# Side-chain changes in a nanobody designed against a Spo0A domain protein

The target is a sporulation initiation factor Spo0A C-terminal domain-containing protein from unclassified Anaerotruncus.

Target sequence, possibly a single domain: MTETPLQPIYSLKELLRILHISKAYDGYPLLVTAVELAMEDEDRLLRVTKLLYPEIARRHGTSTVCVQKNLRKVIAVCWEHDGKNRIQAISGLCYEQKPTPEIFIGILADYMEKIQRGGKSR

Starting nanobody (VHH), numbered sequentially: QVQLVESGGGLVQPRGSLRLSCAASGFILGFLGMSWYRQAPGKEREMVSTIRFLGGRTNYSDSVKGRFTISRDNAKNTVYLHMNSLKPEDTAVYYCNARSSGENPWGQGTQVTVSS

Backbone model:
Amino acid sequence: MTETPLQPIYSLKELLRILHISKAYDGYPLLVTAVELAMEDEDRLLRVTKLLYPEIARRHGTSTVCVQKNLRKVIAVCWEHDGKNRIQAISGLCYEQKPTPEIFIGILADYMEKIQRGGKSR
Amino acid sequence: QVQLVESGGGLVQPRGSLRLSCAASGFILGFLGMSWYRQAPGKEREMVSTIRFLGGRTNYSDSVKGRFTISRDNAKNTVYLHMNSLKPEDTAVYYCNARSSGENPWGQGTQVTVSS
């Protein structure tokens, strides 16, 4: 058992590491972009196939099908590794089922926005 | 399958208050948020207020800003609309609807009538 660090999470990369989302997954850089885009305009989460995936695909030189598949895989891996408890810890909400990509990305974006609004870097 | 049920409507006097409830019968956290709408006779349905489940951000139409408050009780899978300083023009059937990727069915609504 590892103790939770006393330090708050300051970056998206730290958040993804705590969620056991490895940089080795093809979906890792896509998820980073997805969260950043959702932080810029959360309405992208209401229409992911029209407003989110195409922009990720364009930025990474890939297809929207590839974006969807790789994001789903990364989320599934997170869920398989005690994702319910980790998601509850960062969102304060108990998800009984694996979240959809838009919900998962929204959880991360909301957490990052709280960090940015909650204080200045020390 | 989540079903949404509105309640709490009624007849009130001008400047009165009501609390509407939108109760979900299933897993509400599968949505990005919840919105209240209203439809007066002969008019189109219009958005009144929205709450995002992640972060709790709220928005209000100009016609209700400062008088209405939207809130959520996660333990009860319920979203509320607290209506204060009611006016006759607030008379309408009030509906709640989930904010999600795709369409969600409308409930039956709850009637709010503010006497003139």
């Amino acid at each position: 058992m590892t103790e939770t660090p006393l330090q708050p999470i300051y970056s998206l990369k730290e958040l993804l590491r705590i969620l056991h989302i490895s940089k080795a997954y093809d979906g890792y850089p896509l998820l980073v972009t997805a969260v950043e885009l959702a932080m810029e305009d959360e309405d992208r989460l209401l229409r992911v196939t029209k407003l989110l995936y195409p922009e990720i695909a364009r930025r990474h030189g890939t297809s929207t099908v590839c974006v969807q598949k790789n994001l789903r895989k990364v989320i599934a891996v997170c869920w398989e590794h005690d994702g319910k408890n980790r998601i509850q810890a960062i969102s304060g909400l108990c998800y009984e089922q694996k979240p959809t990509p838009e919900i998962f990305i929204g959880i991360l974006a909301d957490y990052m926005e709280k960090i940015q609004r909650g204080g200045k870097s020390r | 399958q989540v079903q949404l049920v509105e309640s709490g409507g009624g007849l009130v006097q001008p400047r009165g208050s009501l609390r509407l409830s939108c109760a979900a019968s299933g897993f509400i956290l599968g949505f990005l948020g919840m919105s209240w709408y209203r439809q007066a006779p002969g008019k189109e349905r219009e958005m009144v207020s929205t709450i995002r489940f992640l972060g709790g951000r709220t928005n209000y139409s100009d016609s209700v800003k400062g008088r209405f408050t939207i809130s959520r009780d996660n333990a009860k899978n319920t979203v509320y609309l607290h209506m204060n300083s009611l006016k006759p023009e607030d008379t309408a059937v009030y509906y709640c609807n989930a904010r999600s990727s795709g369409e969600n069915p409308w409930g039956q609504g709850t009637q709010v009538t503010v006497s003139s």

All structures and effects on binding described here are computed, and none has been measured.

## Trial 1. Positions 27 and 32

The nanobody's CDR1 receives F to Y at position 27 and L to V at position 32. F27 rests on target Y95, and L32 on target L45, L46 and I103. Predicted binding is weaker, so the starting design remains the parent sequence. The variant cannot be placed reliably, and neither the added hydroxyl nor the shorter side chain can be singled out.

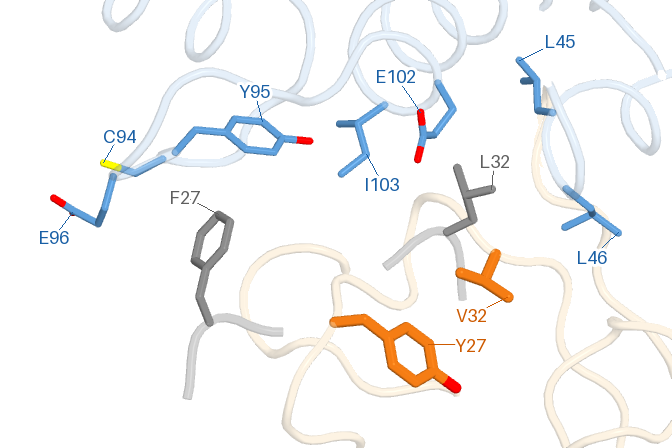
Changes F to Y at position 27 and L to V at position 32 near target L45, L46, Y95 and I103, with old side chains gray, new ones orange and target residues blue. These views use one predicted model apiece and draw its polar contacts as dashes; some don't hold up in repeat predictions, and the text doesn't count them.

## Trial 2. Positions 57 and 101

This trial pairs R to L at position 57 (CDR2) with S to F at position 101 (CDR3). R57 grazes target E42, E113 and R117, while S101 lies against target E102. The variant ranks lower and is dropped. Its pose is uncertain, although hydrophobic groups would plausibly suit these charged surroundings poorly.

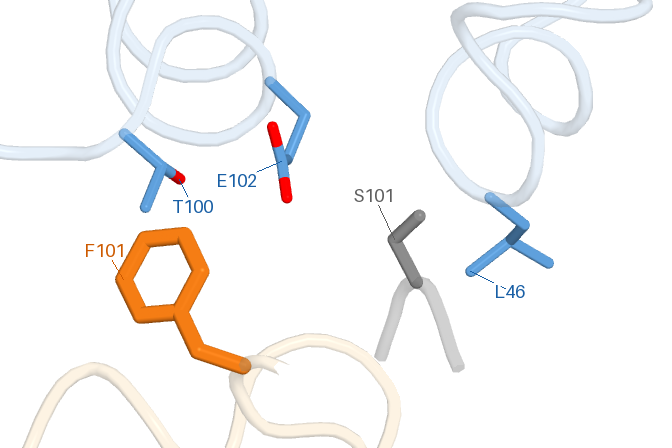
S to F at position 101 near target L46, T100 and E102, with the variant overlaid on the parent's pose.

## Trial 3. Positions 52 and 54

CDR2 takes R to S at position 52 and L to H at position 54. R52 forms salt bridges with target E42 and D43, and L54 covers target G106, I107 and D110. A large predicted loss leaves the parent sequence in place. No dependable pose emerges, but giving up charge pairing and nonpolar packing together is a likely cause.

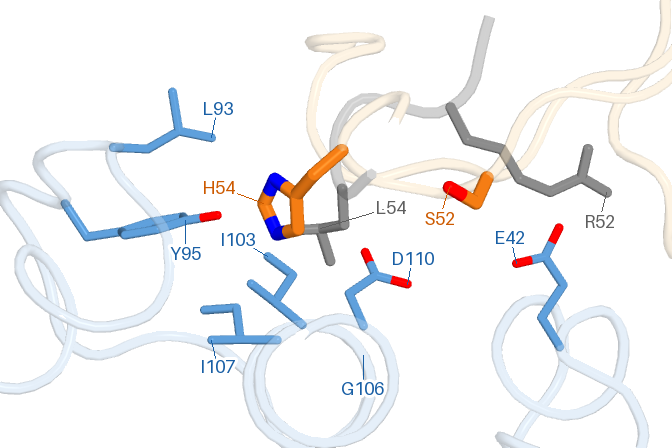
R to S at position 52 and L to H at position 54, with target E42, G106, I107 and D110.

## Trial 4. Position 33

The change is G to V at position 33, a CDR1 site with no persistent target contact. Predicted binding is much stronger, and the variant becomes the parent sequence. V33 meets target L46, while the nanobody's L32 gains packing against target E102 and its S101 a backbone hydrogen bond to the same residue. Valine probably fills an empty space and may also stiffen the loop.

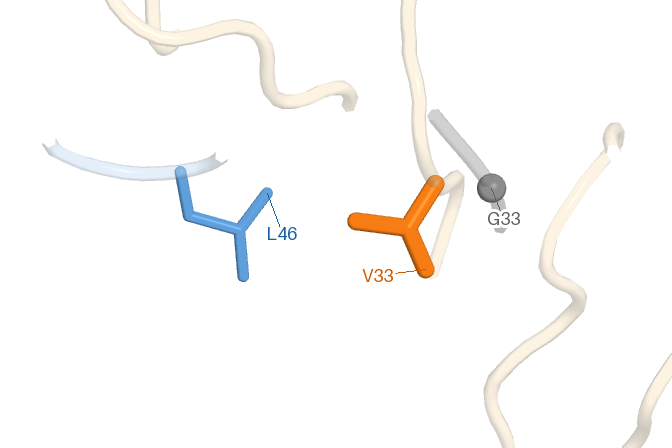
G to V at position 33 beside target L46.

## Trial 5. Position 32

Next comes L to I at position 32, where leucine contacts target L45, L46, E102 and I103. The variant ranks lower and is not kept. I32 retains L45 and L46 but trades E102 and I103 for E42, and the nanobody's L54 leaves target G106. Since these side chains are isomers, shape probably matters here: isoleucine branches closer to the backbone.

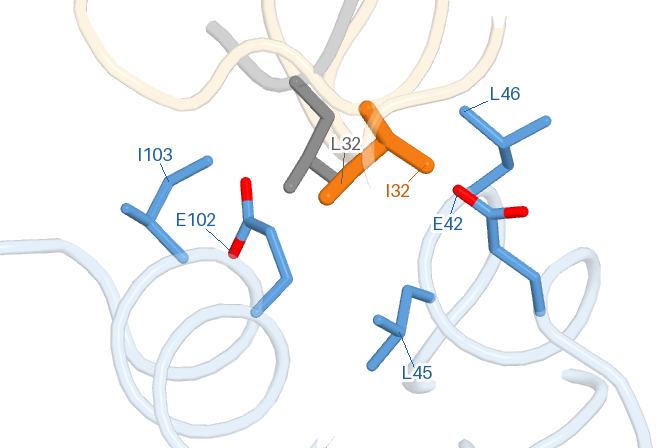
L to I at position 32 among target E42, L45, L46, E102 and I103.

## Trial 6. Position 54

L to R at position 54 replaces a side chain lying on target G106 and I107. Predicted binding is much weaker, so leucine stays. R54 makes salt bridges with target E42 and E113 and a hydrogen bond to the G106 backbone, but loses I107, and the nanobody's R99 leaves target L46. Exposed ion pairs apparently do not repay the lost hydrophobic packing.

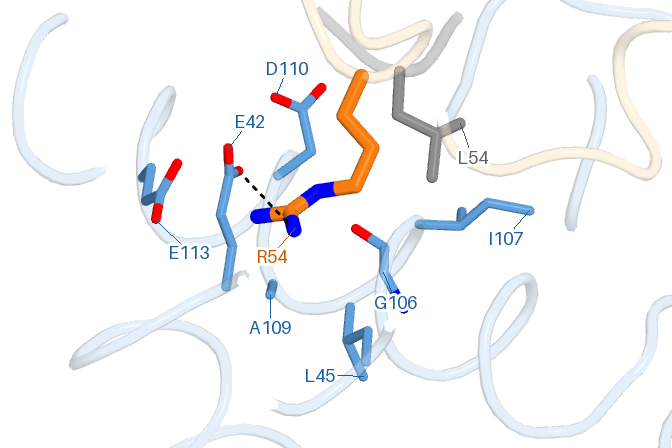
L to R at position 54 near target E42, G106, I107, D110 and E113.

## Trial 7. Positions 27 and 31

CDR1 receives F to I at position 27 and F to N at position 31. F27 leans on target Y95 and Q97, whereas F31 only brushes target I103. The pair brings a large predicted loss and is discarded. Neither new residue holds a contact, and the nanobody's L32 loses I103, despite new packing between its F53 and target D110. Either ring may help support the loop.

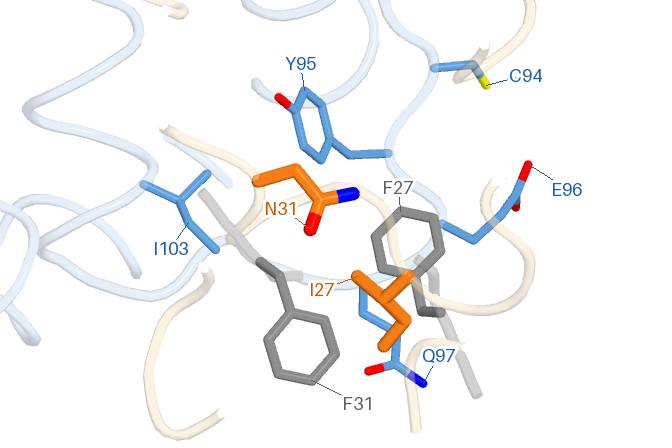
F to I at position 27 and F to N at position 31, with target Y95, Q97 and I103.

## Trial 8. Positions 29 and 30

The CDR1 changes are L to G at position 29 and G to N at position 30. L29 sits against target L93 and Y95, and G30 skims target I103. The variant ranks higher and becomes the parent sequence. G29 hydrogen-bonds to Y95 through its backbone, while N30 lightly touches Y95 and I103. Moving the glycine may let the loop approach more favorably, though the two changes cannot be separated.

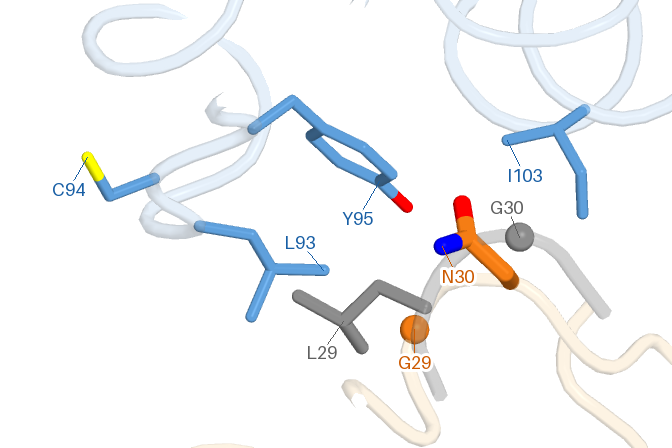
L to G at position 29 and G to N at position 30, with target L93, C94, Y95 and I103.

## Trial 9. Positions 30 and 54

N to V at position 30 accompanies L to H at position 54. N30 is marginally in contact with target Y95 and I103, and in this parent's model L54 meets target E42, A109 and D110. Predicted binding is weaker, and both changes are dropped. V30 merely grazes I103, while H54 lies on target I107 and Y95, hydrogen-bonding to the latter. The nanobody's V33 loses target L46, suggesting that the rearrangement disturbs packing elsewhere.

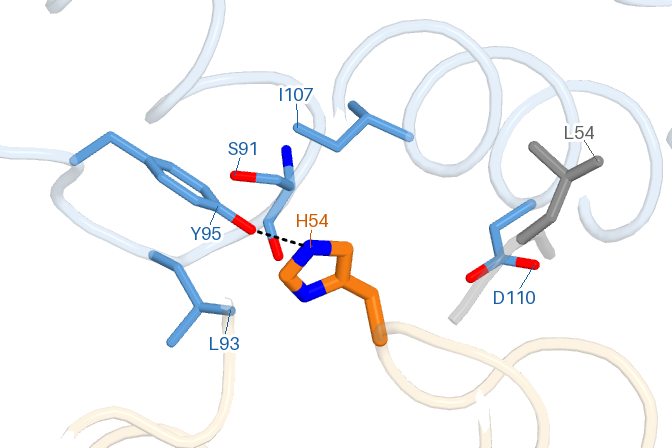
L to H at position 54 near target L93, Y95, I107 and D110, with the parent overlaid on the variant's pose.

## Trial 10. Positions 29 and 55

This variant carries G to R at position 29 and G to K at position 55. The glycines make backbone hydrogen bonds to target Y95 and D110, respectively. It ranks lower than the parent sequence, which is retained. R29 keeps its backbone bond and spreads over target L93, C94 and Y95, while K55 pairs with target E42 and E113. However, the nanobody's F27, F53 and framework N74 lose target Y95, I107 and L93, respectively, so the long side chains may displace their neighbors.

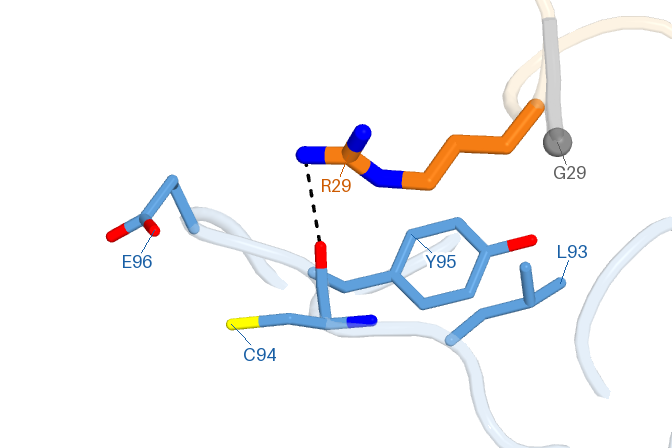
G to R at position 29 beside target L93, C94, Y95 and E96.

## Trial 11. Position 28

I to L at position 28 alters a CDR1 residue with no lasting target contact. Predicted binding is essentially unchanged, and the parent sequence stays. L28 also makes no regular contact, consistent with a site that tolerates either isomer.

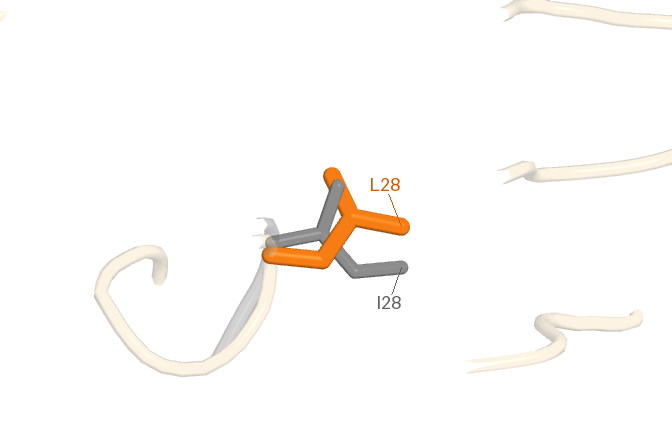
I to L at position 28, with no target residue close enough to draw.

## Trial 12. Positions 28 and 53

I to L at position 28 returns, joined by F to I at position 53 in CDR2. I28 does not engage the target, whereas F53 contacts target L93, G106 and I107. The result is a predicted gain, and this becomes the parent sequence. L28 remains uninvolved and I53 only brushes L93, but the nanobody's L54 gains I107. Because the change at 28 is neutral alone, position 53 is probably responsible, perhaps by making room for L54. The contacts explain this only partly, since the nanobody's V33 loses target L46 and its G55 loses the bond to target D110.

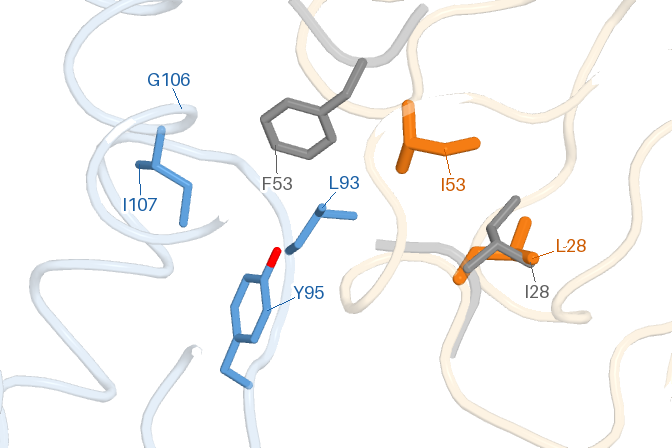
F to I at position 53 and I to L at position 28, with target L93, Y95, G106 and I107.

## Trial 13. Positions 52 and 99

The changes are R to Y at position 52 and R to Y at position 99 (CDR3). R52 pairs with target E42 and D43, and R99 rests on target L46. Predicted binding is weaker, so both arginines stay. Y52 contacts E42 and L46 and hydrogen-bonds to D43, while Y99 lies on L46 and bonds to its backbone. These gains apparently fail to offset the loss of R52's salt bridges and of the nanobody's S101 bond to target V48.

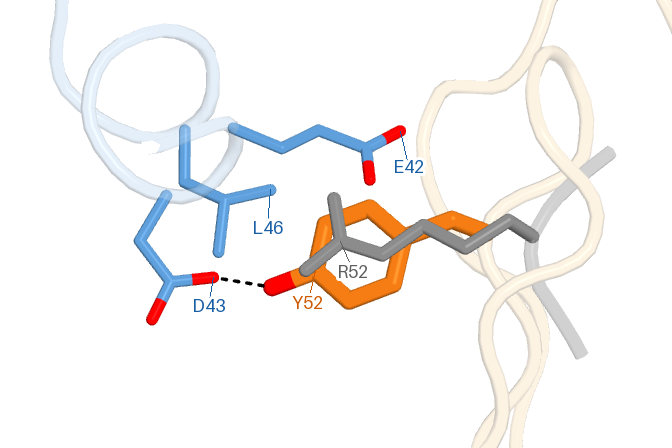
R to Y at position 52 near target E42, D43 and L46.

## Trial 14. Positions 52 and 104

Here R to Y at position 52 is combined with N to D at position 104 (CDR3). R52 is salt-bridged to target E42 and D43, while N104 has no regular partner. The combination ranks lower and is set aside. Y52 again touches E42 and hydrogen-bonds to D43, D104 stays unengaged, and the nanobody's S101 loses its bond to target V48. The shared tyrosine is a plausible cause.

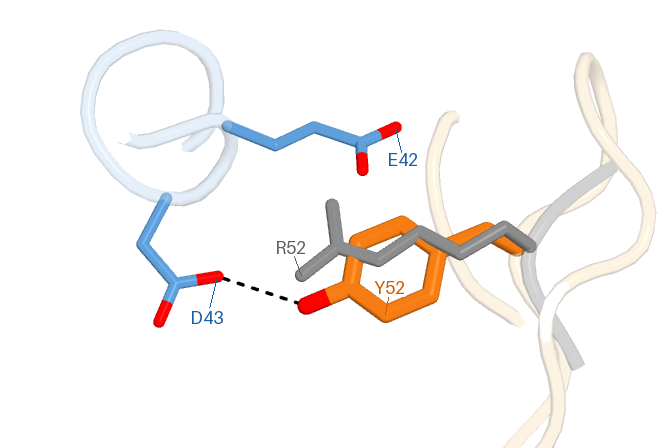
R to Y at position 52 beside target E42 and D43.

## Trial 15. Position 52

R to Y at position 52 is now made alone, replacing the partner of target E42 and D43. A predicted loss follows, and R52 is retained. Y52 keeps E42 packing and a hydrogen bond to D43, and the nanobody's V33 regains target L46. This isolates the tyrosine as unfavorable, probably because a neutral hydroxyl cannot match a positive charge beside these carboxylates.

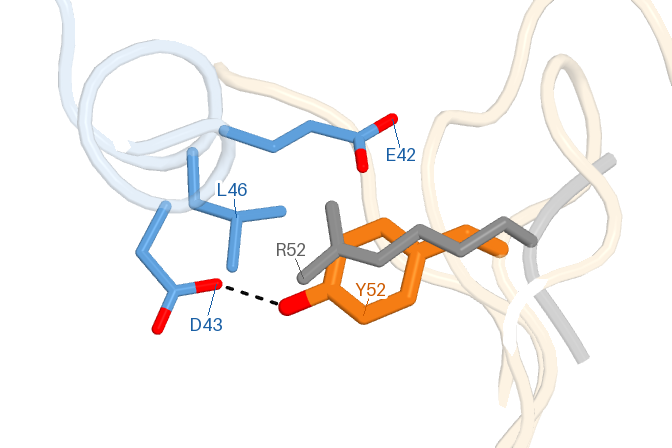
R to Y at position 52 with target E42, D43 and L46.

## Trial 16. Position 57

R to K at position 57 alters a residue that now forms a salt bridge with target E42. The variant ranks about level with the parent sequence and is not adopted. K57 only grazes E42, and the nanobody's R99 comes near the similarly charged target R47. This salt bridge seems dispensable, at least while the positive charge is preserved.

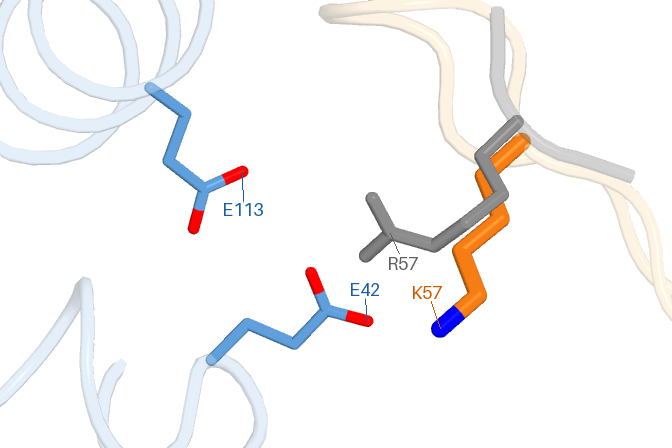
R to K at position 57 near target E42 and E113.

## Trial 17. Positions 32 and 101

L to W at position 32 is paired with S to M at position 101. L32 contacts target L45, L46, E102 and I103, while S101 hydrogen-bonds to the target V48 backbone and, through its own backbone, to E102. Predicted binding is much weaker, leaving the parent sequence unchanged. W32 adds target G106 and a bond to the L45 backbone, but M101 keeps none of the serine's hydrogen bonds. The nanobody's R52 and R99 also lose packing, suggesting that the combined bulk pushes the surfaces apart.

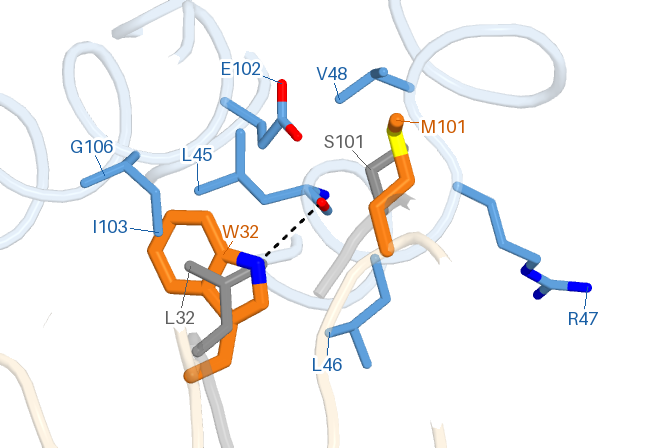
L to W at position 32 and S to M at position 101, with target L45, L46, V48, E102 and I103.

## Trial 18. Positions 29 and 30

CDR1 takes G to F at position 29 and N to G at position 30. G29 has its backbone bond to target Y95, and N30 skims target Y95 and I103. The variant ranks far lower and is discarded. The nanobody shifts, neither new residue holds a contact, its F27 leaves target C94, and its S101 loses the backbone bond to target E102. The pair probably disrupts the loop shape that presents position 29.

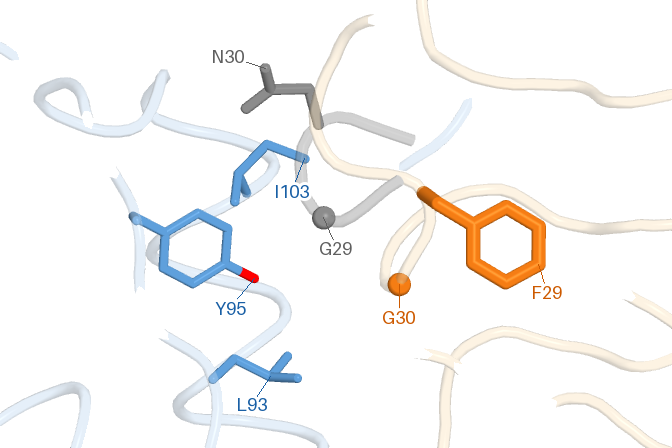
G to F at position 29 and N to G at position 30, with target L93, Y95 and I103.

## Trial 19. Positions 29 and 55

The changes are G to M at position 29 and G to D at position 55. G29 bonds through its backbone to target Y95, and G55 lies just within reach of target D110. A predicted loss keeps the parent sequence in place. M29 preserves the bond and adds packing on target L93 and Y95, but the nanobody's F27 and N74 lose target C94 and L93. D55 sits near the negative D110, so repulsion and crowding may both contribute.

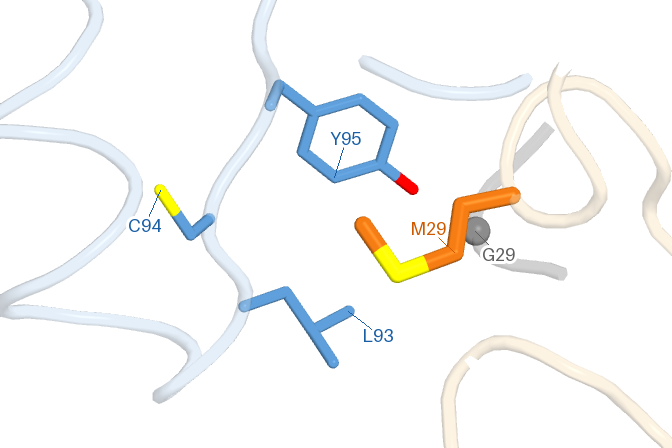
G to M at position 29 beside target L93, C94 and Y95.

## What the predictions favor

The best design comes from trial 12 and carries L28, G29, N30, V33 and I53. Its interface is confidently modelled, and its predicted binding is much stronger than that of the starting nanobody.

Final sequence: QVQLVESGGGLVQPRGSLRLSCAASGFLGNFLVMSWYRQAPGKEREMVSTIRILGGRTNYSDSVKGRFTISRDNAKNTVYLHMNSLKPEDTAVYYCNARSSGENPWGQGTQVTVSS

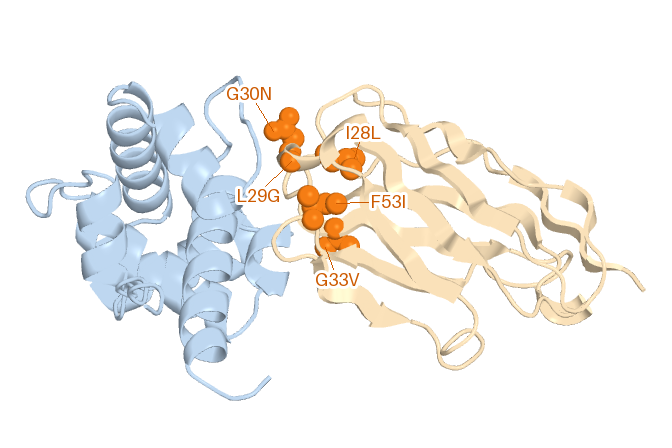
The whole final complex, with the target pale blue, the nanobody pale orange and side chains that differ from the start as orange spheres.

The predictions favor closely fitted hydrophobic side chains against the target's helices: leucine at nanobody position 32 for target L45, L46 and I103, and leucine at 54 for target G106 and I107. Valine at 33 gives the clearest single improvement, although its contact with L46 comes and goes, and isoleucine appears preferable to phenylalanine at 53.

Target E42 and D43 favor arginine at nanobody position 52, while 57 accepts arginine or lysine. The target loop from L93 to Y95 is met by nanobody F27, the G29 backbone and N74. In CDR3, R99 rests on target L46 and the small, polar S101 bonds to target V48 and E102.

Changes to avoid are isoleucine at nanobody position 32, tyrosine at 52 and arginine at 54. Larger residues at 29, 55 and 101 also look unfavorable, though they are tested only alongside other changes. Throughout, added contacts tend to bring no predicted benefit when they displace existing ones.